# A nanobody against the sulfur relay protein TusB

The surface covered by this nanobody lay across helices and strands of TusB, a sulfur relay protein from the Asgard group. It combined a hydrophobic patch with a rim of histidines and charged side chains. Nothing was tested at the bench: the structures and all effects on binding were computed.

Target sequence: MSHSRVVVDMMKYLIWLSSDCRDLTEIVGALKKGGHEVGILLVQDGTYLADKGCSESKKLKEFGTKLYASKHHVEERGIGNRLTTVVELVDVGKVVDVIMEEYDKVISL

Starting nanobody: QVQLQESGGGLVAAGGSLRLSCAASGNNVRFYLMGWYRQAPGKERELVASITSKGKIKYADSVKGRFTISRDNAKNTVYLAMASLKPEDTAVYYCAALTAEYDEETGEYPDFTLYWGQGTQVTVSS

This is the structural model for those sequences.
């Protein structure tokens, strides 16, 4: 019925973060303002964004987005007891499912 | 470490066909998910097609029915057969692989990474 103006208004974006303690406010804000759903997957040094020692970690909780972190990279860095917010710890099998089933686009940072 | 090498891009007339290939290599790695993304000038990189090691496939809506992804696990190579090409398919096409590397301390493959190729240009003229 209604057509061109509502086509693909909402997409599901997964932010794949591998860089340390990065402020995601601008990109998360822009995607949400565009009507999109956002999830964040923290891998490698990106897991430090959820660590108490990262100045940006409190903002992560405030985004209200689905949060995942690599179980292996969290354990490797010894930060499992230092996480400032609830994240789902994932292995590679779960990451495949997330990319294939739950999100339309992946942004690597 | 993993290397991804794309090939098969080029210039083709609208309605034409191309076949992209991506050969993956790496020691002590498993390739869980391979696929193709594309990026047109001024746009974000978007999924085109992906395929798991078990053969599950996902396509972007914009390419369904025109593109076919396939995989040769023995060669760690993924292919994208592109048919009925349109000018809007013009982009740099990137191979991507979700991999996991062997960890000697655990004897398992827990350390996953998303790798990208250098990209191959596909240009569709009218």
């Amino acid at each position: 019925m209604s057509h061109s103006r509502v086509v693909v208004d909402m997409m599901k974006y997964l932010i794949w973060l591998s860089s340390d303690c990065r402020d995601l406010t601008e990109i998360v804000g822009a995607l949400k303002k565009g009507g999109h759903e956002v999830g964040i997957l923290l891998v490698q040094d990106g897991t430090y964004l959820a660590d108490k020692g990262c100045s940006e970690s409190k903002k992560l909780k405030e985004f209200g987005t689905k949060l995942y972190a690599s179980k292996h990279h969290v354990e490797e860095r010894g930060i499992g007891n230092r996480l400032t917010t609830v994240v789902e710890l994932v292995d590679v099998g779960k990451v495949v499912d997330v990319i294939m089933e739950e999100y339309d686009k992946v942004i690597s940072l | 470490q993993v290397q991804l090498q794309e090939s098969g891009g080029g210039l083709v007339a609208a309605g034409g066909s191309l076949r992209l290939s991506c050969a993956a290599s790496g020691n002590n790695v498993r390739f869980y998910l391979m696929g193709w993304y594309r990026q047109a000038p001024g746009k974000e990189r978007e999924l085109v097609a992906s395929i798991t090691s078990k053969g599950k496939i996902k396509y972007a809506d914009s390419v369904k029915g025109r593109f076919t992804i396939s995989r040769d696990n023995a060669k760690n190579t993924v292919y994208l057969a592109m048919a009925s090409l349109k000018p809007e398919d013009t982009a740099v096409y990137y191979c991507a692989a979700l991999t996991a590397e062997y960890d000697e301390e655990t004897g398992e493959y827990p350390d996953f990474t998303l790798y990208w190729g250098q990209g191959t240009q596909v240009t569709v003229s009218s």

Residues are numbered sequentially along each chain, not by an antibody scheme. Replacements always refer to the binder, and each variant was made from, and compared with, the best design so far.

At the start, the binder's CDR3 loop covered target W16, V92 and V95 and reached H72 and H73. CDR1 and CDR2 met the helical stretch from target V92 to E101, while the framework lay against the strand bearing K105 and V106.

## CDR3 at the histidines and the hydrophobic patch

The first variant, D111E, lengthened an aspartate that rested against target H72, hydrogen-bonded to H73 and lay near the like charge of E76. Predicted binding was weaker. The glutamate stayed by H72 and E76 but lost the hydrogen bond, and binder L98 drew away from target W16 and V96. Despite new framework contacts, the extra methylene probably left the carboxylate less well placed.

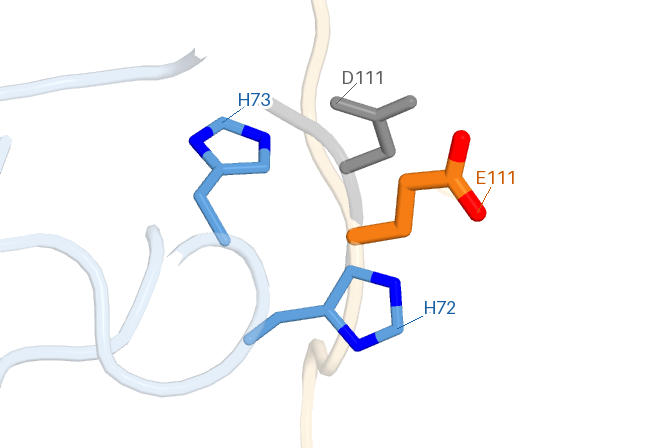
D111E beside target H72 and H73, with the old side chain in gray, the new one in orange and target residues in blue. Dashes in these pictures mark polar contacts in a single prediction; the text counts only contacts that most of the models share.

L114K put a lysine in place of a leucine that lay against target W16. The predicted effect was strongly negative, and the binder could no longer be placed reliably on the target. A likely reason is that a charged group is costly to bury where a hydrocarbon had covered the tryptophan ring.

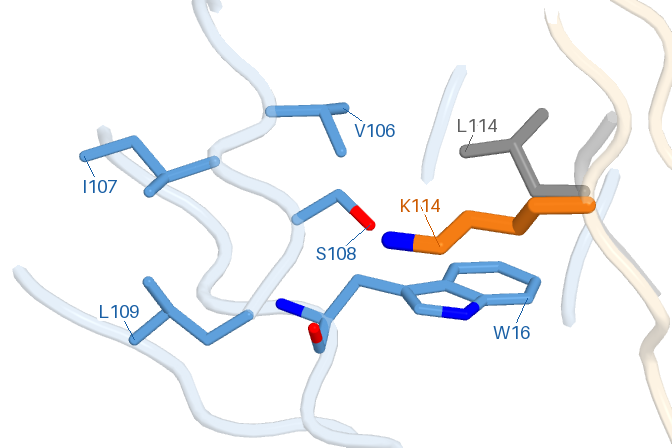
L114K laid onto the earlier design's pose, near target W16, V106 and S108.

L98F introduced a ring where leucine touched target W16, V92, V95 and V96. Binding was predicted to be weaker. Phenylalanine reached the same residues, but binder F112 lost contact with target W16 and met H73, while binder D111 lost its bond to that histidine. The bulkier side chain seems to have displaced its neighbors in the loop.

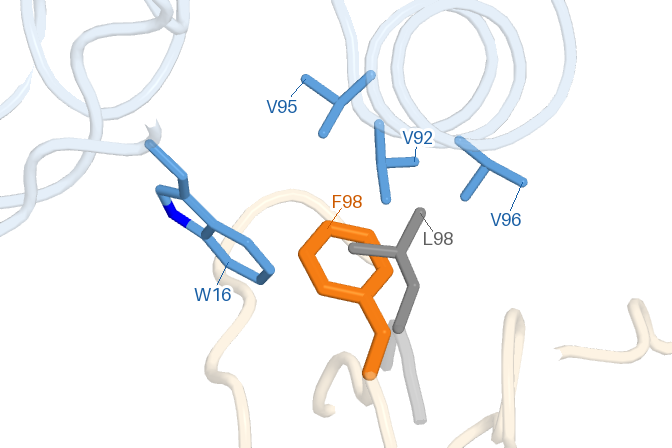
L98F among target W16, V92, V95 and V96.

The next variant combined L98F, D111Y and L114Y, placing aromatic rings at the leucines on the hydrophobic patch and at the aspartate by the target histidines. The predicted effect was negative. The binder adopted a different pose, with its F98 against target M100 and neither tyrosine in steady contact. Together, the rings may have been too large for the original fit.

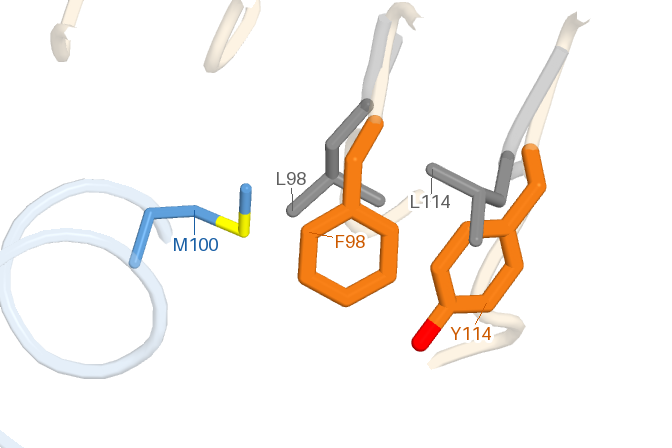
L98F and L114Y with target M100, the old binder laid onto the new pose.

## The CDR loops along the helical face

Y32F, K56R and F112P were made together. Binder Y32 had touched target V92, K56 had formed a salt bridge with E101, and F112 had nestled among W16, V43, S70, D91, V92 and V95. Predicted binding was much weaker. Binder F32 kept the V92 contact and R56 added a salt bridge to target D97, but P112 reached only V92. Loss of the phenyl ring was the most plausible cause, although this variant did not isolate it.

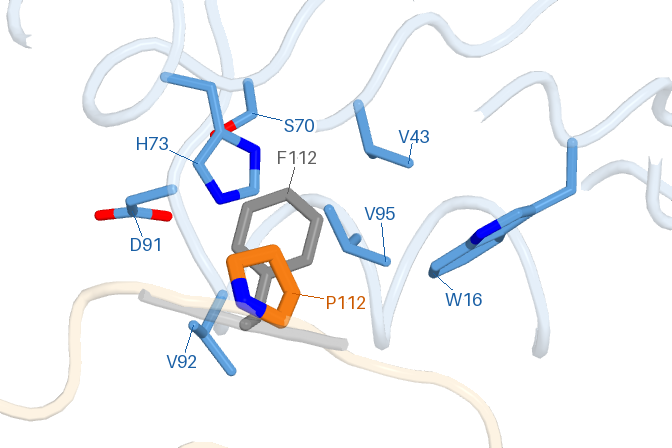
F112P with target W16, V43, S70, V92 and V95.

Another variant carried K56F, K58M and L114Y. These replaced the lysine paired with target E101, the lysine that lay against M100 and hydrogen-bonded to the backbone of I99 and Y103, and the leucine on W16. The predicted effect was sharply negative, with no dependable binding arrangement. Neither phenylalanine nor methionine can supply a lysine's polar bonds, though the tyrosine may also have contributed.

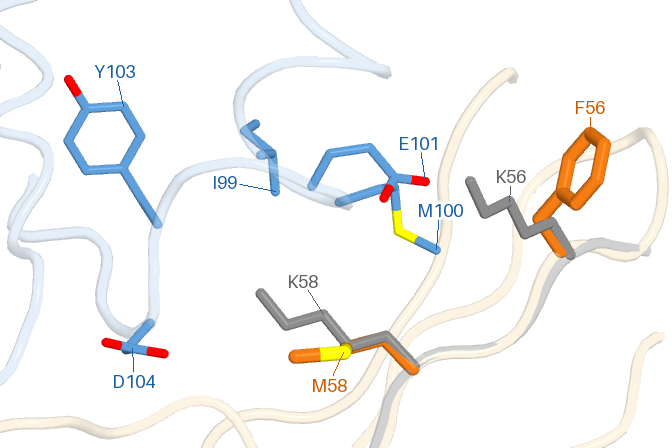
K58M and K56F laid onto the earlier design's pose, near target I99, M100, E101 and Y103.

Y32F, L98H and L114D altered the tyrosine at target V92 and both leucines touching W16. Predicted binding became far weaker, and the position of the binder was uncertain. Histidine and aspartate probably made poor partners for the hydrophobic patch, but their separate shares were unknown.

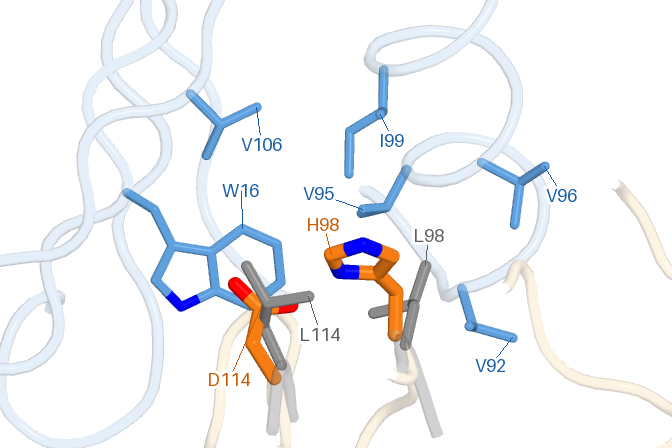
L98H and L114D laid onto the earlier design's pose, near target W16, V92, V95 and V96.

P110W exchanged a compact proline against target H72 for the largest side chain. This had a negative predicted effect. The tryptophan met target K71 instead of H72, suggesting that it could not fit the proline's place. A new backbone hydrogen bond from binder F112 to target H73 did not make up the difference.

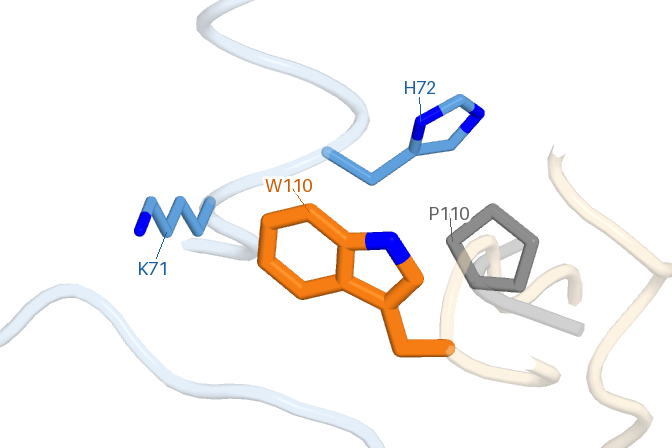
P110W beside target K71 and H72.

I57V, K58R and L98G changed an isoleucine that only grazed target M100, the lysine bonded to the target backbone, and the leucine amid the hydrophobic patch. Much weaker binding was predicted, and no trustworthy pose emerged. Glycine would leave a gap and loosen the loop, while arginine might not reproduce the lysine's bonding geometry; either could have mattered.

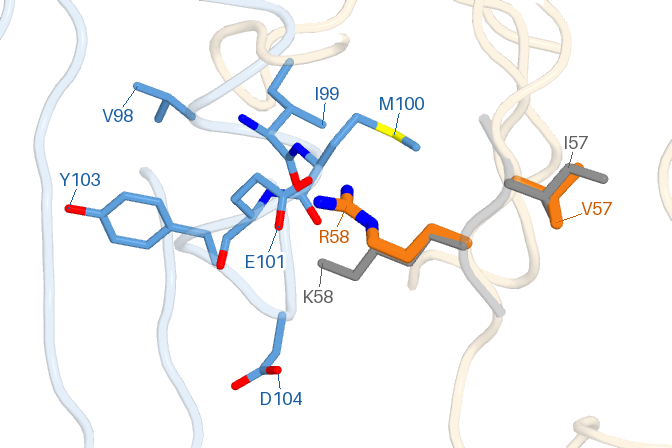
K58R and I57V laid onto the earlier design's pose, near target I99, M100 and Y103.

L98Q, P110L and L114D replaced the leucines at target W16 and the proline at H72. The predicted effect was large and negative, again without a reliable placement. As in the variant containing L98H, polar groups at both leucine positions were the likely difficulty, though P110L could not be judged separately.

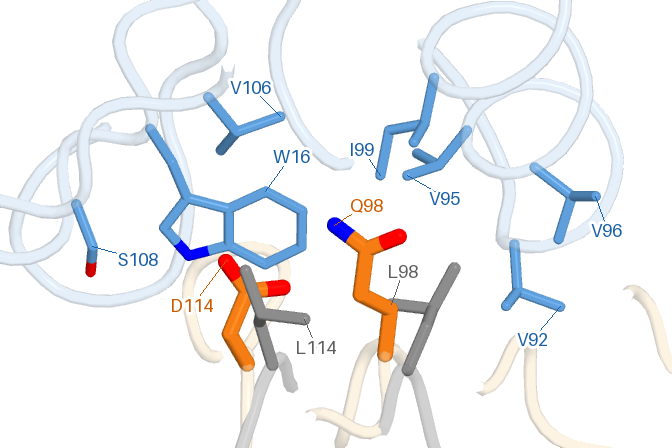
L98Q and L114D laid onto the earlier design's pose, near target W16, V92, V95 and V96.

## The acidic rim and the neighborhood of W16

Y32N, K56R and T113D changed the tyrosine at target V92, the lysine paired with E101, and a threonine that brushed W16 and Q44. Predicted binding was stronger, and this variant became the best design so far. Binder N32 still touched V92, and D113 made only glancing contacts. Binder R56 bridged both D97 and E101 of the target and lay against M100, while binder A100 and F112 gained contacts with target V92 and V90, respectively.

Arginine's broad charged group suits neighboring carboxylates and may explain the gain, although no replacement was isolated. The same salt bridges had appeared alongside F112P, so they were evidently not sufficient on their own.

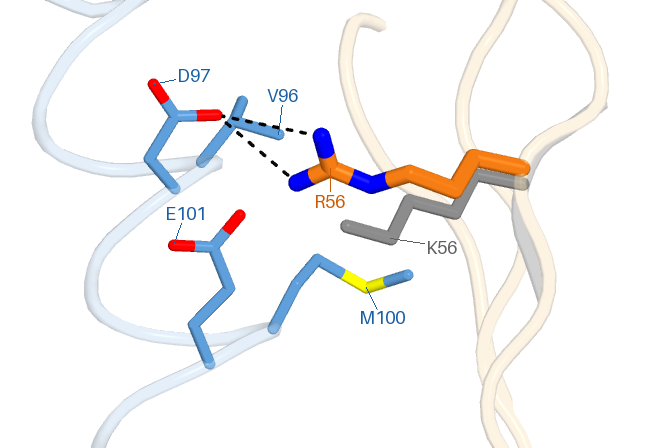
K56R with target V96, D97, M100 and E101.

L98I moved the branch point of the leucine that touched target W16, V92, V95 and V96. The predicted effect was positive, and the replacement was carried forward. Isoleucine itself kept close contact only with W16. Elsewhere, binder L33 traded target I99 for V96, binder K58 gained a hydrogen bond to the I99 backbone, and binder D113 gained one to target Q44, while binder E44 left target Y13. The new shape may have let the surrounding residues settle better; the isoleucine's own contacts did not explain the result.

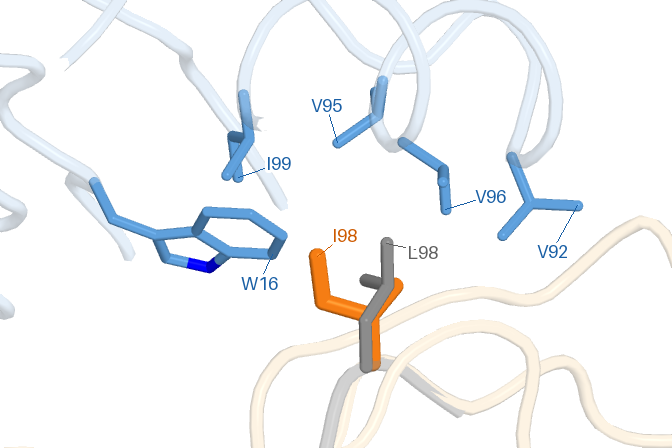
L98I among target W16, V92, V95, V96 and I99.

## The surface around H72 and V92

S53D, T99V and P110Q replaced a serine with no steady target contact, a threonine that skimmed target V92, and the proline at H72. Binding was predicted to be stronger, and all three replacements were kept. Binder D53 and V99 had no lasting contact, but Q110 lay against target H72, D91 and V92 and hydrogen-bonded to the V92 backbone. Binder E44 also engaged target Y13 and K105, while binder A100 and F112 gave up some contacts. Glutamine's reach and amide group offered the most direct explanation, though the other replacements could have acted indirectly.

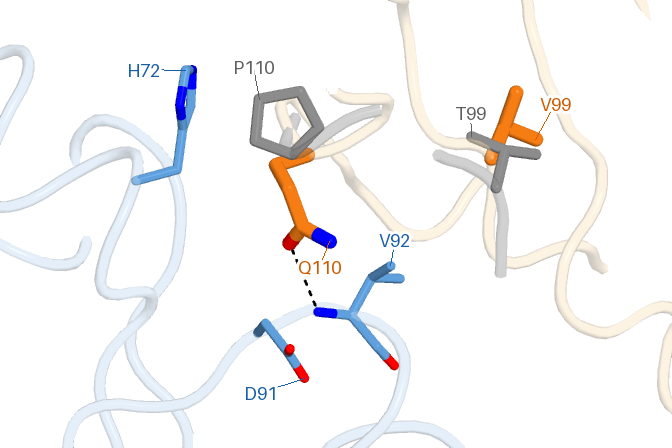
P110Q and T99V with target H72, D91 and V92.

N32P placed a proline in CDR1, where asparagine touched target V92. Predicted binding weakened. Proline reached both V92 and V96, but despite some further new contacts, binder T52, D103 and Q110 lost theirs with target V96, H72 and D91, respectively. Its constrained backbone may have shifted the way the loops sat.

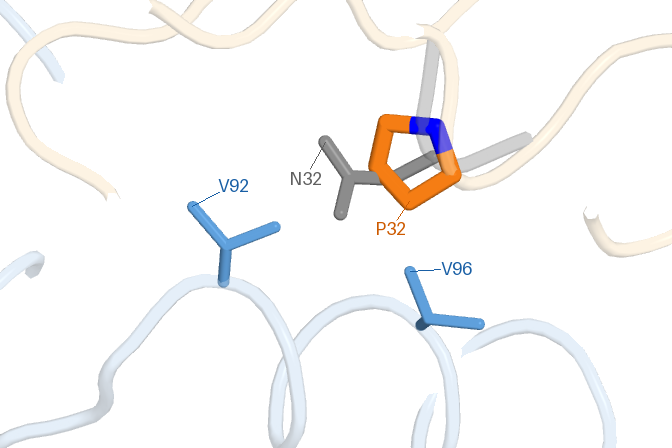
N32P beside target V92 and V96.

N32D, Q110P and L114F changed the asparagine at target V92, the glutamine bonded to that residue's backbone, and the leucine on W16. The predicted effect was negative. Binder D32 retained V92 and F114 reached target V106 as well as W16, but P110 touched only H72. This was consistent with a useful role for the glutamine, without separating it from the other changes.

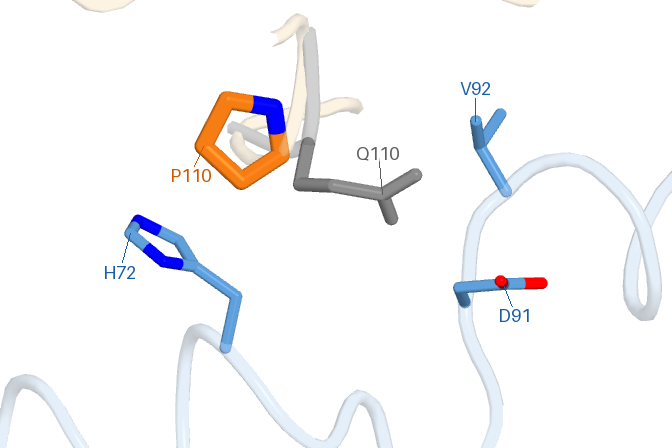
Q110P with target H72, D91 and V92.

## CDR3 from W16 to H72

F112L substituted leucine for the ring lying among target W16, V43, S70, V92 and V95. Predicted binding was much weaker. Leucine kept most of those contacts and the backbone hydrogen bond to target Q44, but no longer reached S70. Binder E44 also lost its salt bridge to target K105, and Q110 its contact with target D91. Hydrophobicity alone was apparently insufficient: the site seemed to need the size and flat shape of the ring.

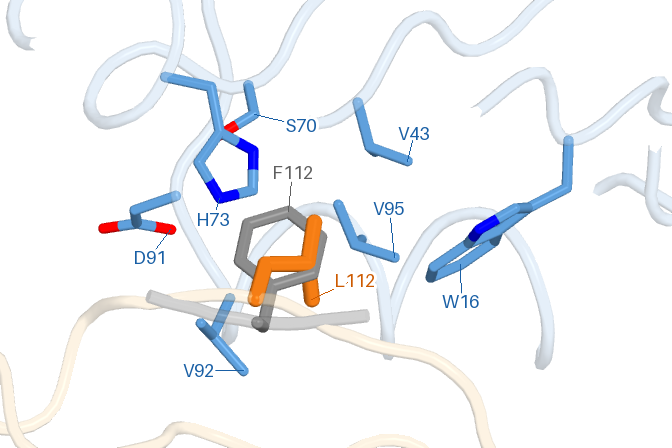
F112L among target W16, V43, S70, V92 and V95.

I98V, F112I and L114Y then changed the isoleucine, phenylalanine and leucine that all touched target W16. The predicted effect was heavily negative. The pose shifted, leaving binder V98 in only faint contact and I112 over toward target H72, while Y114 took up W16, V43, Q44, H73 and V95. Binder E44 lost target Y13 and K105. The tyrosine appeared to move into the space the phenylalanine had filled, without restoring the fit.

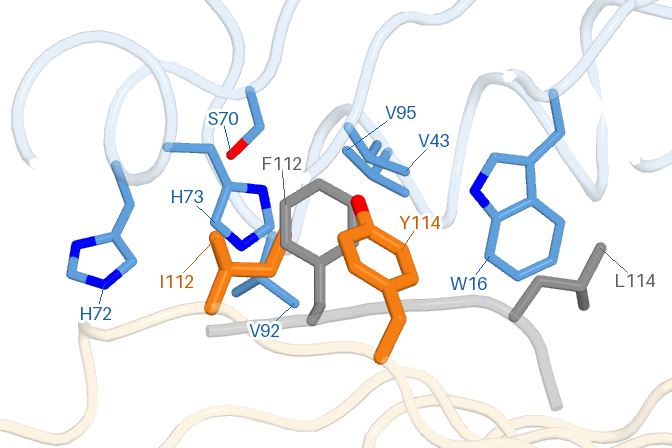
F112I and L114Y with target W16, V43, H72, H73, V92 and V95.

D103S shortened and neutralized a binder aspartate resting against target H72. Predicted binding was essentially unchanged, and the replacement was not kept. Serine only brushed the histidine, and binder T52 lost contact with target V96, suggesting that neither contact contributed much.

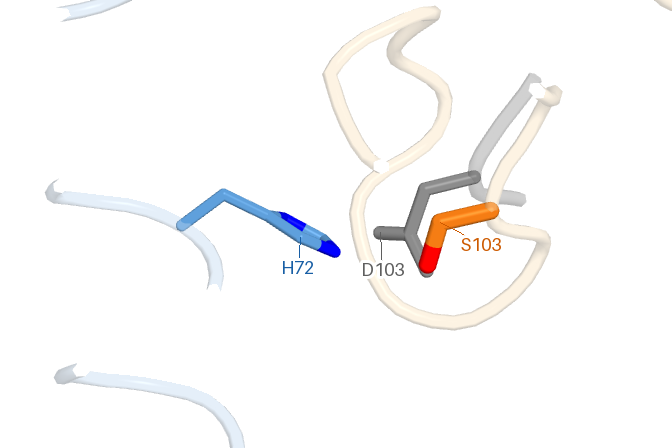
D103S beside target H72.

## The whole interface

The best design overall carried Y32N, S53D, K56R, L98I, T99V, P110Q and T113D. Its predicted binding was far stronger than that of the starting nanobody, and its interface was modelled with confidence.

Final sequence: QVQLQESGGGLVAAGGSLRLSCAASGNNVRFNLMGWYRQAPGKERELVASITDKGRIKYADSVKGRFTISRDNAKNTVYLAMASLKPEDTAVYYCAAIVAEYDEETGEYQDFDLYWGQGTQVTVSS

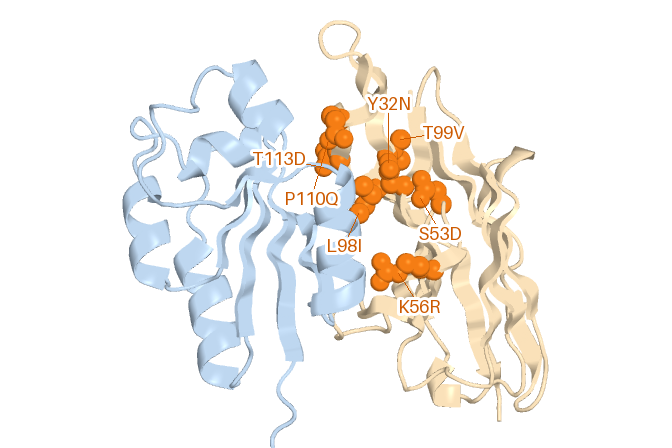
The whole final complex, with the target in pale blue, the binder in pale orange and side chains that differ from the start as orange spheres.

On this target, the predictions favored a closely fitted hydrophobic group around target W16, V92 and V95: phenylalanine at binder 112, isoleucine at 98 and leucine at 114. Single replacements argued against leucine at 112, phenylalanine at 98 and lysine at 114. Combinations that put polar residues at 98 and 114, or crowded the loop with rings, also fared poorly.

Around that patch, the predictions favored polar side chains of the right reach, including aspartate rather than glutamate at binder 111, beside target H73. Less directly, from combined replacements, they supported arginine at binder 56 for target D97 and E101, lysine at 58 for the backbone of target I99 and Y103, and glutamine at 110 for the backbone of target V92. Binder 103 tolerated serine, whereas tryptophan at 110 and proline at 32 were disfavored.